# Nanobody Substitutions Against a T9SS Type A Sorting Domain-Containing Protein

## Target surface and starting interface

The binder, a nanobody, covers an exposed face of beta-strands on the T9SS type A sorting domain-containing protein from Phaeodactylibacter sp. This face mixes apolar side chains with charged ones, and its strand edge offers backbone groups for hydrogen bonding. The sequence studied may be one domain of the full protein. All structures and binding effects reported here are computed, not measured.

Target sequence: RHLTVAWAGAVPTGTGHFTLSNMQGQAVWSVTKPSAPEVPLQLPELLPGVYALRVEVEGQIWVERVVIK

Starting nanobody sequence: QVQLQESGGGLVQAGGSLRLSCAASGRTDSINAFGWFRKAPGKEREFVAAIIVGTGRTYYADSVKGRFAFSRDNAKNTVYLQMNSLKPEDTAVYYCVADVSDIIVINADEAYDYWGQGTQVTVSS

Structure prediction before any mutation:
Amino acid sequence: RHLTVAWAGAVPTGTGHFTLSNMQGQAVWSVTKPSAPEVPLQLPELLPGVYALRVEVEGQIWVERVVIK
Amino acid sequence: QVQLQESGGGLVQAGGSLRLSCAASGRTDSINAFGWFRKAPGKEREFVAAIIVGTGRTYYADSVKGRFAFSRDNAKNTVYLQMNSLKPEDTAVYYCVADVSDIIVINADEAYDYWGQGTQVTVSS
């Protein structure tokens, strides 16, 4: 599954760390990408379920829900 | 919290144009992004377009780039989707959506917190 992540406000500077975790808190995928106004993410094949996407840039953290069908 | 109401759908000939409107009410100051998704019979919902409120940046599905234009009226908490050069494959129910999160997963329908009821667009050949 392909996702496009964008920022509500100013794009943070620095390297972004993107981690997908299952509902047990186990990281199942991660990638590091430079910050940009939009960040494309190519997810691997995952079991259907609810996952948390954690984004970290320079100590700031965002979390968003992602559903794999 | 946030309510969204679409309007402007209808029947139009191929090659024609329509403008969809979406009026937001409630806690509209919390909205960080607006979007449009569409659902055609027998197909999954698909992303059409989005706009980030704070930056004004717009995003489009490849299938609509160059034909659809997204805009926002700050004073009225209303967004518009101008749809030009319409094709029969554009026939769908179009949903206005809104997201209040600090990051926006543009093309993920599950990431949008608020949904309108939908407006039907039918493009005849």

Residues are numbered sequentially along each chain, not by an antibody scheme. The target surface comprises the strand from His2 to Trp7, the strand from Trp62 to Val67, and Glu38, Leu53, Val55, Ala8 and Lys69 nearby.

The long CDR3 of the binder supplies most of the starting contacts. Asp102, Ile104 and Ile106 pair backbone to backbone with target Ala8, Ala6 and Thr4, while Ile103 lies against Val5, Trp7, Val55, Trp62 and Glu64. CDR1 and CDR2 add smaller contacts around Ala8, Pro37 and Glu38. Each mutant below is compared with the baseline, the best design so far.

## R57F + E110V

In CDR2, Arg57 contacts target Pro37 and forms a salt bridge with Glu38. In CDR3, Glu110 pairs with target Arg1, contacts Val66 and Val67, and hydrogen-bonds through its side chain to the Val67 backbone. Our model suggests that R57F + E110V hinders recognition of the target, so the baseline stands. Phe57 keeps only Pro37 and Val110 only Val67. An apolar side chain at 110, close to charged Arg1, is a plausible cause, but the pair does not separate the two effects.

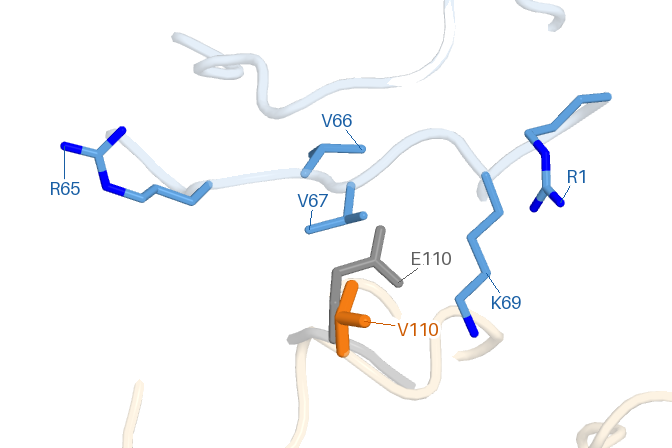
Close-up of E110V, with the old side chain in gray, the new one in orange and target residues including Arg1, Val66 and Val67 in blue. The close-ups each come from a single predicted structure, whose polar contacts are dashed; only those that persist from model to model count as bonds in the text.

## D102S + I106V

Both residues are in CDR3 and pair through their backbones, Asp102 with target Ala8 and Ile106 with Thr4. The Ile106 side chain also rests on Thr4 and Ala6. The predicted verdict on D102S + I106V is essentially unchanged binding, and the baseline is kept. Both backbone pairings persist. Ser102 adds a hydrogen bond with Trp62, while Val106 loses Ala6. The preserved backbone pairing probably accounts for the tolerance.

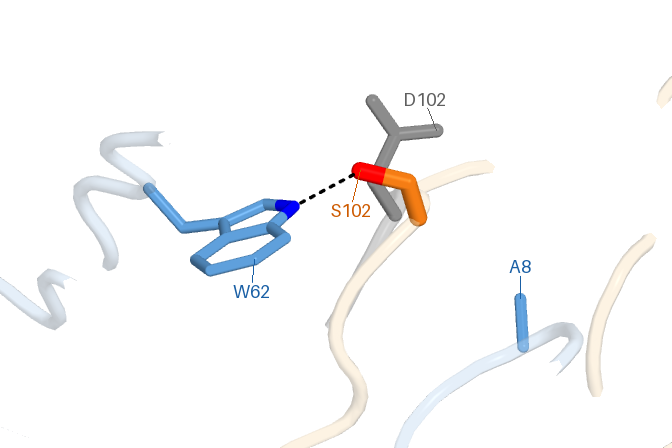
Close-up of D102S beside target residues Ala8 and Trp62.

## I106T + E110L

Ile106 and Glu110 hold the baseline contacts described above: Thr4 and Ala6 for the first, Arg1, Val66 and Val67 for the second. Following I106T + E110L, the target is predicted to be bound worse than by the baseline, which remains in place. Thr106 keeps its backbone pairing and adds a side-chain hydrogen bond to the Thr4 backbone, but no longer covers Ala6. Leu110 reaches Val50, Arg65 and Val67. New contacts therefore do not guarantee a gain; a polar group at 106 and an apolar one at 110 may each be poorly matched, and the pair cannot say which matters more.

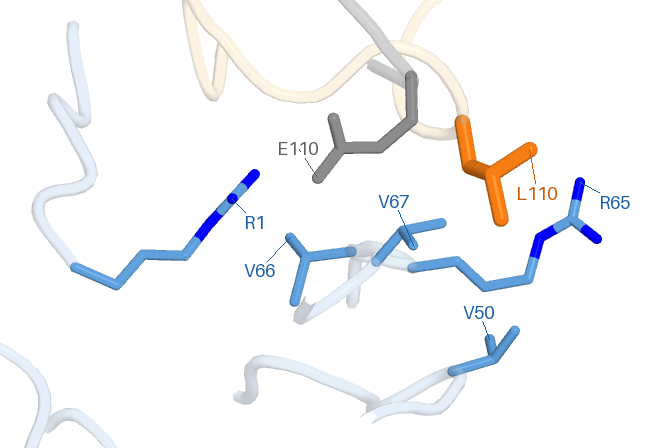
Close-up of E110L among target residues Arg1, Val50, Arg65, Val66 and Val67.

## D102V + N107S

Asp102 pairs with Ala8 through its backbone. Asn107 uses its side chain to hydrogen-bond to the backbones of target His2 and Thr4, and also contacts Leu3. On examination of D102V + N107S, the predicted call is a large reduction in binding, and the mutant is set aside. Val102 retains the Ala8 pairing and gains contact with Trp62, whereas Ser107 only grazes Arg1 and His2. The shorter serine probably cannot replace the asparagine's hydrogen bonds, although a contribution from Val102 is not excluded.

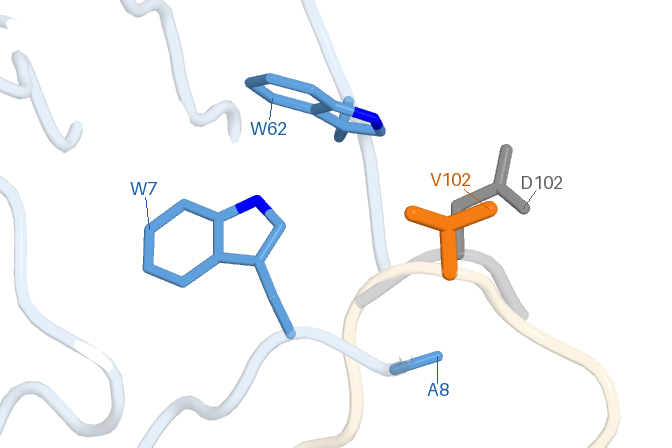
Close-up of D102V near target residues Trp7, Ala8 and Trp62.

## D102S

This mutant tests serine at 102 alone, again replacing an aspartate whose listed contact is the backbone pairing with target Ala8. Once D102S is in the sequence, affinity is predicted to be about the same, and the baseline does not change. Ser102 keeps the pairing and hydrogen-bonds with Trp62. That extra bond brings no evident predicted benefit, perhaps because the backbone already supplies the main interaction here.

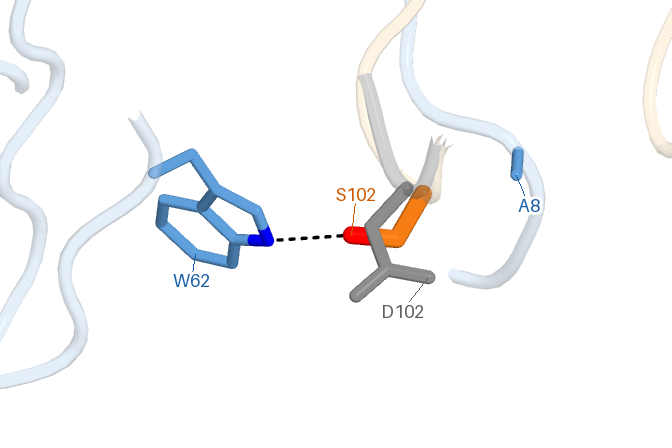
Close-up of D102S alone, with target residues Ala8 and Trp62.

## I103F + V105A

Ile103 is the central apolar contact of CDR3, touching Val5, Trp7, Val55, Trp62 and Glu64. Val105 lies against target Leu3 and Glu64. Our model suggests that I103F + V105A has little effect on recognition of the target, and neither substitution is carried forward. Phe103 contacts the same five residues. Ala105 gives up the side-chain contacts, while its backbone hydrogen-bonds to Glu64. The apolar character retained at 103 likely helps to hold binding steady.

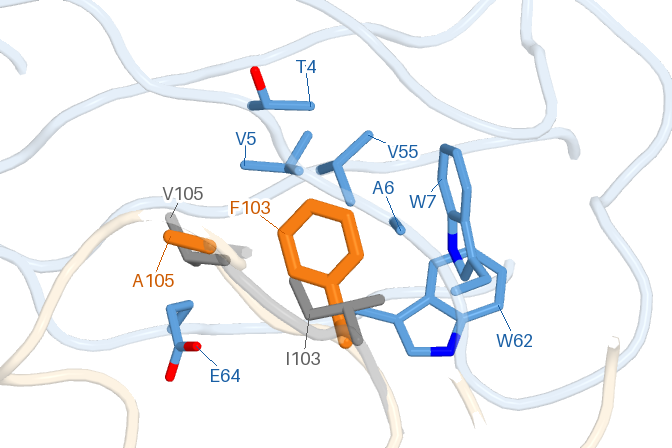
Close-up of I103F and V105A over target residues including Val5, Trp7, Val55, Trp62 and Glu64.

## S101G + I106V

Ser101 hydrogen-bonds to target Glu64, and Ile106 covers Thr4 and Ala6 while pairing with the Thr4 backbone. The predicted verdict on S101G + I106V is binding much as before, with the baseline retained. Gly101 makes only marginal contact with Ala8, and Val106 keeps Thr4 but not Ala6. Binder Ile52 now touches Ala6, which may partly compensate for the smaller side chain at 106.

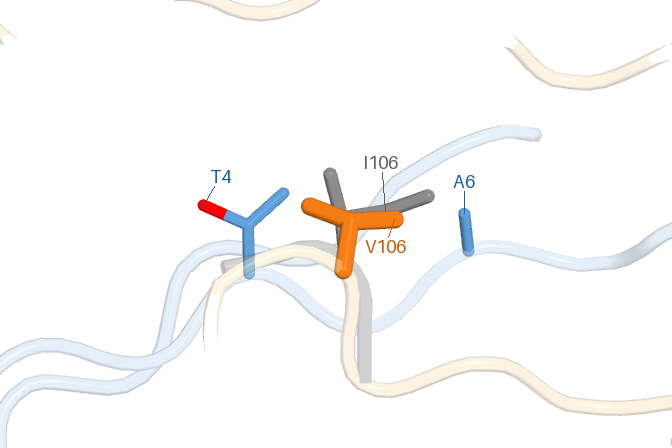
Close-up of I106V at target residues Thr4 and Ala6.

## I52W + E110L

Ile52, in CDR2, contacts target Ala8. Glu110 again contributes its Arg1 salt bridge and its contacts with Val66 and Val67. Following I52W + E110L, the target is predicted to be bound far worse than by the baseline, so both substitutions are dropped. Trp52 touches Ala6 as well as Ala8, Leu110 keeps only Val67, and Ile106 loses its contact with Thr4. The bulk of tryptophan may disturb the neighboring CDR3, but the paired change at 110 leaves the cause open.

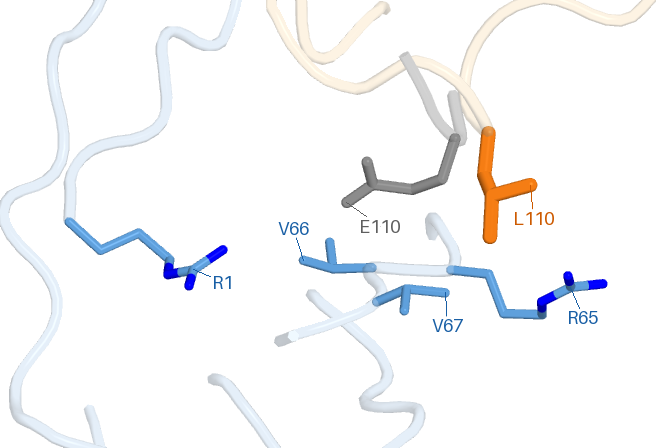
Close-up of E110L with target residues Arg1, Arg65, Val66 and Val67.

## I103M + V105T

Here the central Ile103, with its five target contacts, and Val105, which touches Leu3 and Glu64, change together. On examination of I103M + V105T, the predicted call is no clear change in binding, and the baseline stays as it is. Met103 retains Val5, Trp7, Val55 and Trp62. Thr105 stays against Glu64 and forms a backbone hydrogen bond to it, but loses Leu3; Ile106 also loses Thr4. The contacts do not show whether one substitution offsets the other.

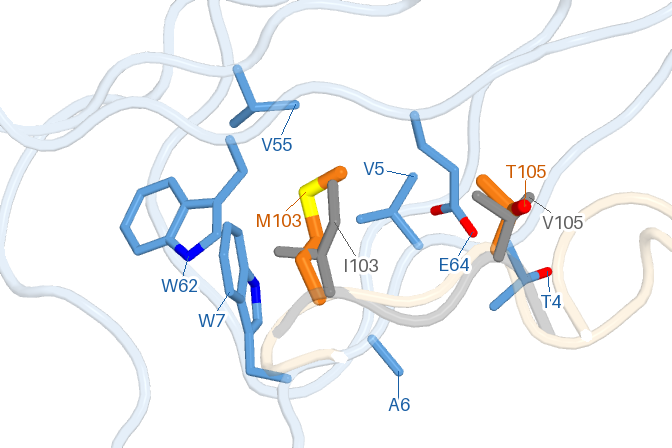
Close-up of I103M and V105T with target residues including Val5, Trp7, Val55, Trp62 and Glu64.

## I104D + V105G

Ile104 pairs backbone to backbone with target Ala6, and its neighbor Val105 contacts Leu3 and Glu64. Once I104D + V105G is in the sequence, affinity is predicted to be far lower, and the baseline is unaffected. The modelled complex gives no dependable placement for either new residue, so no contacts can be assigned. A charged aspartate is likely a poor substitute for isoleucine against this largely apolar strand, though glycine's flexibility may also contribute.

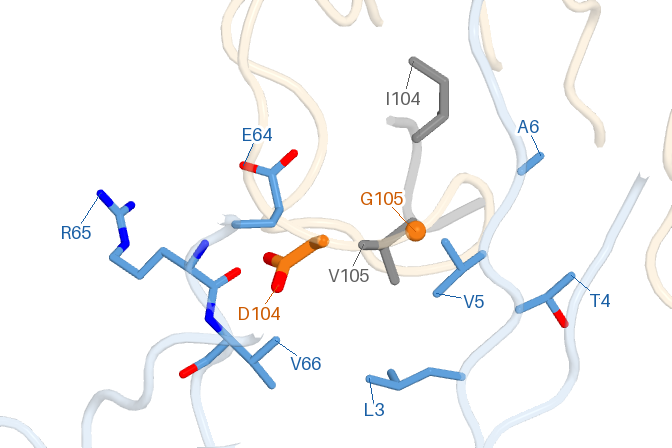
Close-up of I104D and V105G laid onto the earlier design's pose, near target residues including Leu3, Ala6 and Glu64.

## D99H + S101G

Asp99 sits near target Glu64, a residue of like charge, while Ser101 hydrogen-bonds to that same glutamate. Our model suggests that D99H + S101G leaves recognition of the target about the same, and the baseline is kept. His99 makes only slight contact with Glu64, and Gly101 barely meets Ala8. Relief of the charge repulsion may balance the lost hydrogen bond, but the pair does not establish this.

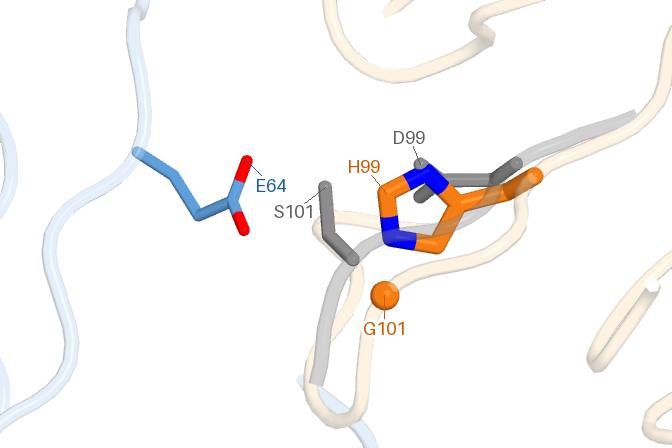
Close-up of D99H and S101G beside target residue Glu64.

## D102Y + N107T

Asp102 contributes its backbone pairing with target Ala8, and Asn107 its side-chain hydrogen bonds to the backbones of His2 and Thr4. The predicted verdict on D102Y + N107T is reduced binding, and neither substitution is adopted. Tyr102 keeps the pairing, spreads over Trp7, Ala8, Gly9 and Trp62, and hydrogen-bonds through its side chain to the Ala10 backbone. Thr107, in contrast, makes only faint contacts from Arg1 to Thr4. Loss of the asparagine's hydrogen bonds is the likelier cost, with the effect of Tyr102 unresolved.

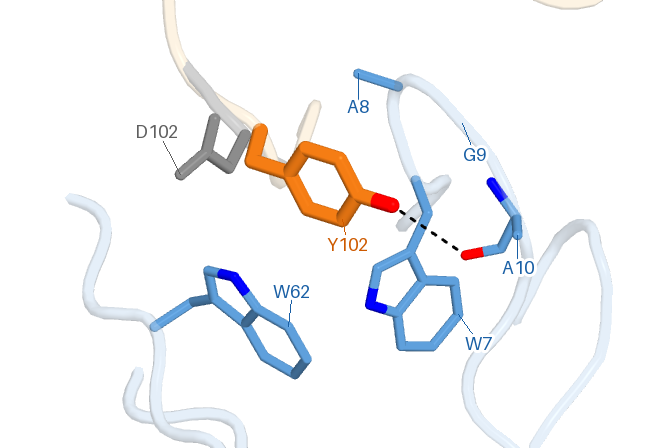
Close-up of D102Y with target residues Trp7, Ala8, Gly9, Ala10 and Trp62.

## I103M

Methionine now replaces Ile103 alone, at the center of the contact with Val5, Trp7, Val55, Trp62 and Glu64. Following I103M, the target is predicted to be bound better than by the previous baseline, and Met103 is carried forward. It keeps the four apolar target contacts, while binder Ala111 newly touches Glu64. The contact list barely changes and does not fully explain the gain; methionine's flexible side chain may simply fit this apolar patch more readily.

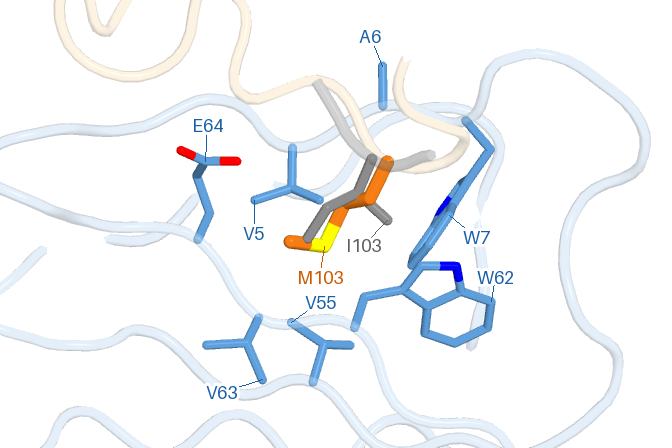
Close-up of I103M with target residues including Val5, Trp7, Val55, Trp62 and Glu64.

## I104F + A111D

In the new baseline, Ile104 pairs with the Ala6 backbone and touches target Trp7 and Ala8, while Ala111 contacts Glu64. On examination of I104F + A111D, the predicted call is reduced binding, so the Met103 baseline remains. Phe104 preserves all of the isoleucine's listed contacts. Asp111 places a negative charge beside Glu64, and the salt bridge between binder Glu44 and target Lys69 disappears. Repulsion at 111 is a reasonable explanation, although Phe104 cannot be cleared.

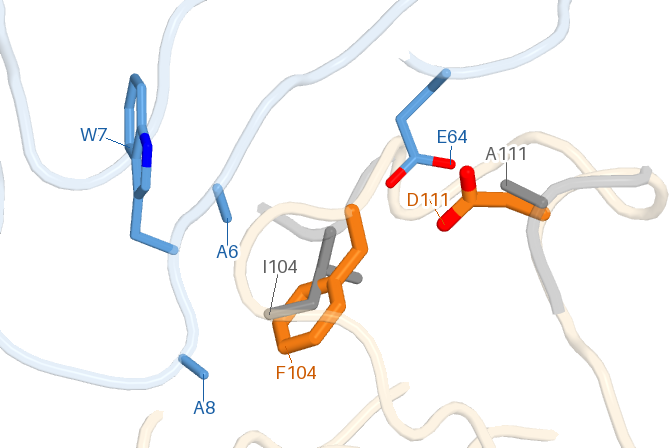
Close-up of I104F and A111D near target residues Ala6, Trp7, Ala8 and Glu64.

## A108N + E110G

Ala108 makes only weak contact with target Arg1 and Leu3. Glu110 holds its salt bridge with Arg1, its contacts with Val66 and Val67, and its side-chain hydrogen bond to the Val67 backbone. Once A108N + E110G is in the sequence, affinity is predicted to be higher, and both substitutions join the baseline. Asn108 contacts Leu3 and Val66 and hydrogen-bonds through its side chain to the Val67 backbone; the backbone of Gly110 hydrogen-bonds to Arg65. These polar links plausibly outweigh the lost salt bridge, but the separate contributions are unknown.

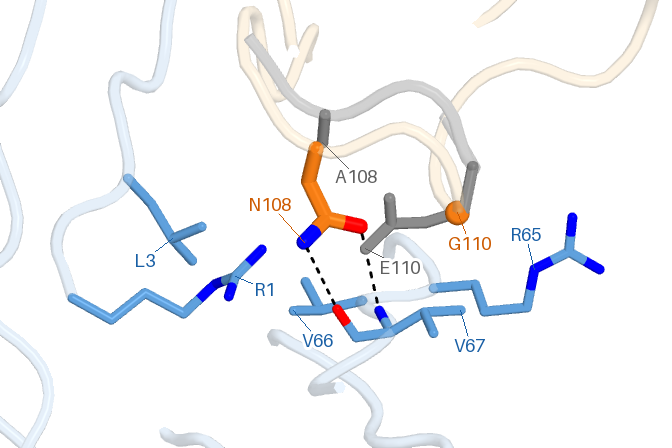
Close-up of A108N and E110G with target residues Arg1, Leu3, Arg65, Val66 and Val67.

## D109E + A111S

Asp109 forms a salt bridge with target Lys69, and Ala111 touches Glu64. Our model suggests that D109E + A111S enhances recognition of the target, and both substitutions enter the baseline. Glu109 keeps the salt bridge and also contacts Val67, while Ser111 adds a hydrogen bond with Glu64. The salt bridge from Glu44 to Lys69 is present again. The longer acid and the small hydroxyl group both suit their charged partners, but credit cannot be divided between them.

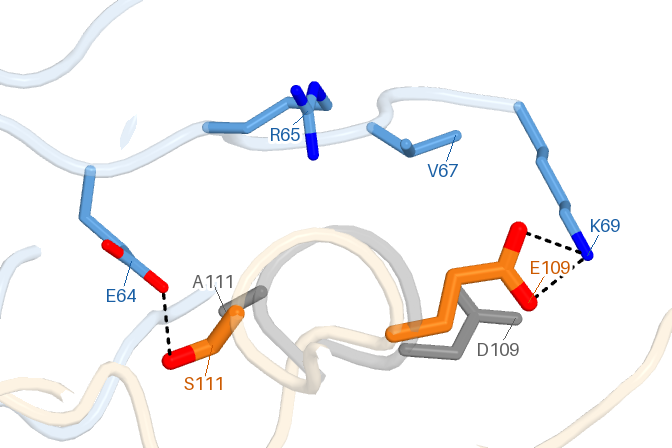
Close-up of D109E and A111S with target residues Glu64, Arg65, Val67 and Lys69.

## N108W

Asn108, now part of the baseline, contacts target Leu3, Val66 and Val67 and hydrogen-bonds through its side chain to the Val67 backbone. The predicted verdict on N108W is strongly reduced binding, and Asn108 is retained. Trp108 still touches Val66 and Val67 and hydrogen-bonds to the Arg65 backbone, but it loses Leu3. Nearby, Met103 loses Val63 and Glu109 loses Val67. The large ring system is probably too bulky for this position.

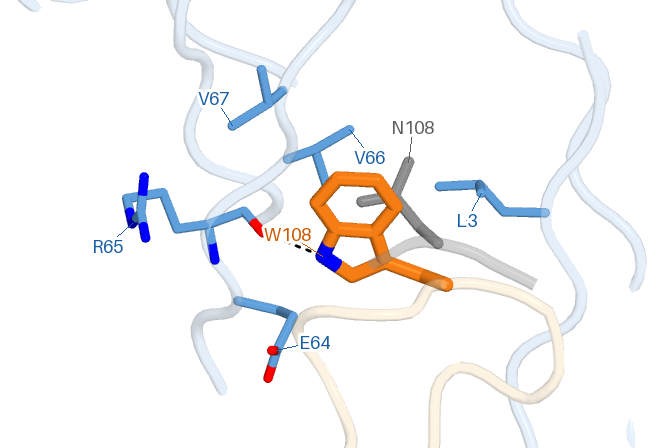
Close-up of N108W with target residues Leu3, Glu64, Arg65, Val66 and Val67.

## V105I

Val105 contacts target Leu3 and Glu64. Following V105I, the target is predicted to be bound about as well as by the baseline, which keeps its valine. Ile105 also reaches Leu53, but Ser111 loses its hydrogen bond with Glu64, Glu44 its salt bridge with Lys69, and Ile52 its contact with Ala8. The added apolar contact may be offset by these losses elsewhere.

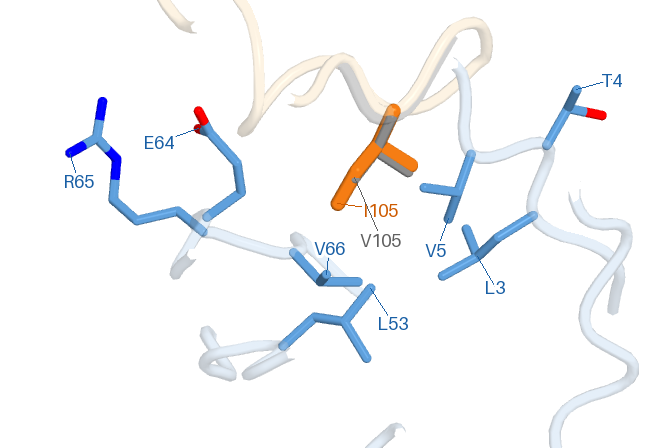
Close-up of V105I with target residues including Leu3, Leu53 and Glu64.

## R57P

Arg57 forms a salt bridge with target Glu38. On examination of R57P, the predicted call is little or no change in binding, and arginine stays in the baseline. Pro57 has no lasting contact with the target, and Ile52 loses Ala8, while the backbone of Arg45 gains a hydrogen bond to Lys69. The Glu38 salt bridge therefore appears to contribute little, perhaps because it lies away from the CDR3 contacts.

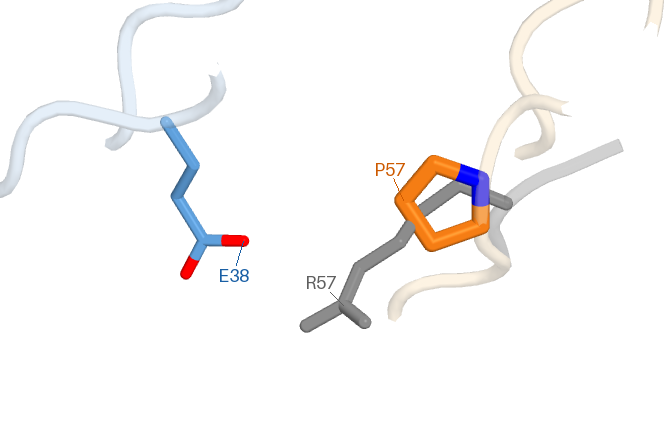
Close-up of R57P beside target residue Glu38.

## Overall best design

The best design combines I103M, A108N, D109E, E110G and A111S, and is predicted to bind far better than the starting nanobody.

Final nanobody sequence: QVQLQESGGGLVQAGGSLRLSCAASGRTDSINAFGWFRKAPGKEREFVAAIIVGTGRTYYADSVKGRFAFSRDNAKNTVYLQMNSLKPEDTAVYYCVADVSDMIVINNEGSYDYWGQGTQVTVSS

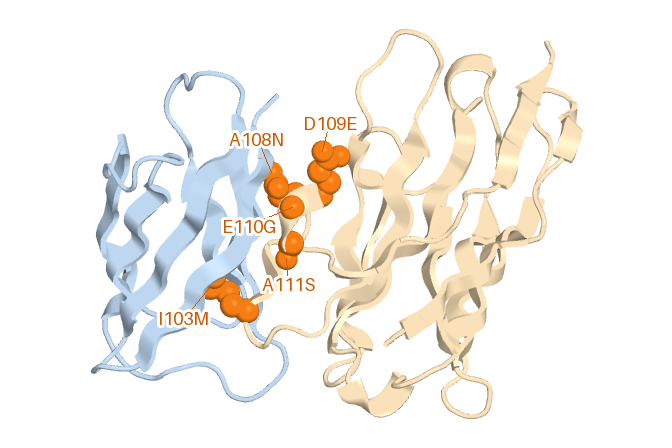
The whole final complex, with the target in pale blue, the binder in pale orange and the side chains that differ from the start as orange spheres.

## What this target favors in a binder

The predictions favor a CDR3 that lies along the target strand from His2 to Ala8, with residues 102, 104 and 106 pairing through their backbones. Position 103 calls for a sizeable apolar side chain, and methionine is the best supported. Position 105 accepts valine or isoleucine. Valine at 106 is tolerated in two pairs, while threonine there appears only in a weaker pair. At 104, isoleucine is the safer choice: aspartate and phenylalanine both occur in weaker pairs, neither tested alone.

Asparagine at 107 is worth keeping for its hydrogen bonds to the target backbone. Serine and threonine both accompany losses, albeit alongside changes at 102, where serine alone is neutral. Position 108 favors compact, polar asparagine and disfavors tryptophan, a result seen in isolation.

Close to Lys69, glutamate at 109 is favored, together with serine at 111 facing Glu64. Aspartate at 111 is best avoided, since it adds like charge, though its test also includes a change at 104. Glycine at 110 belongs to an improved pair, whereas valine and leucine occur only in weaker ones, so apolar side chains there look unpromising.

In CDR2, Arg57 appears dispensable in the final context, and tryptophan at 52 carries risk, although it is tested only with a change at 110. Overall, the predictions favor refining the CDR3 contacts with side chains matched in size and charge over adding bulk, since several mutants gain contacts without any predicted gain in binding.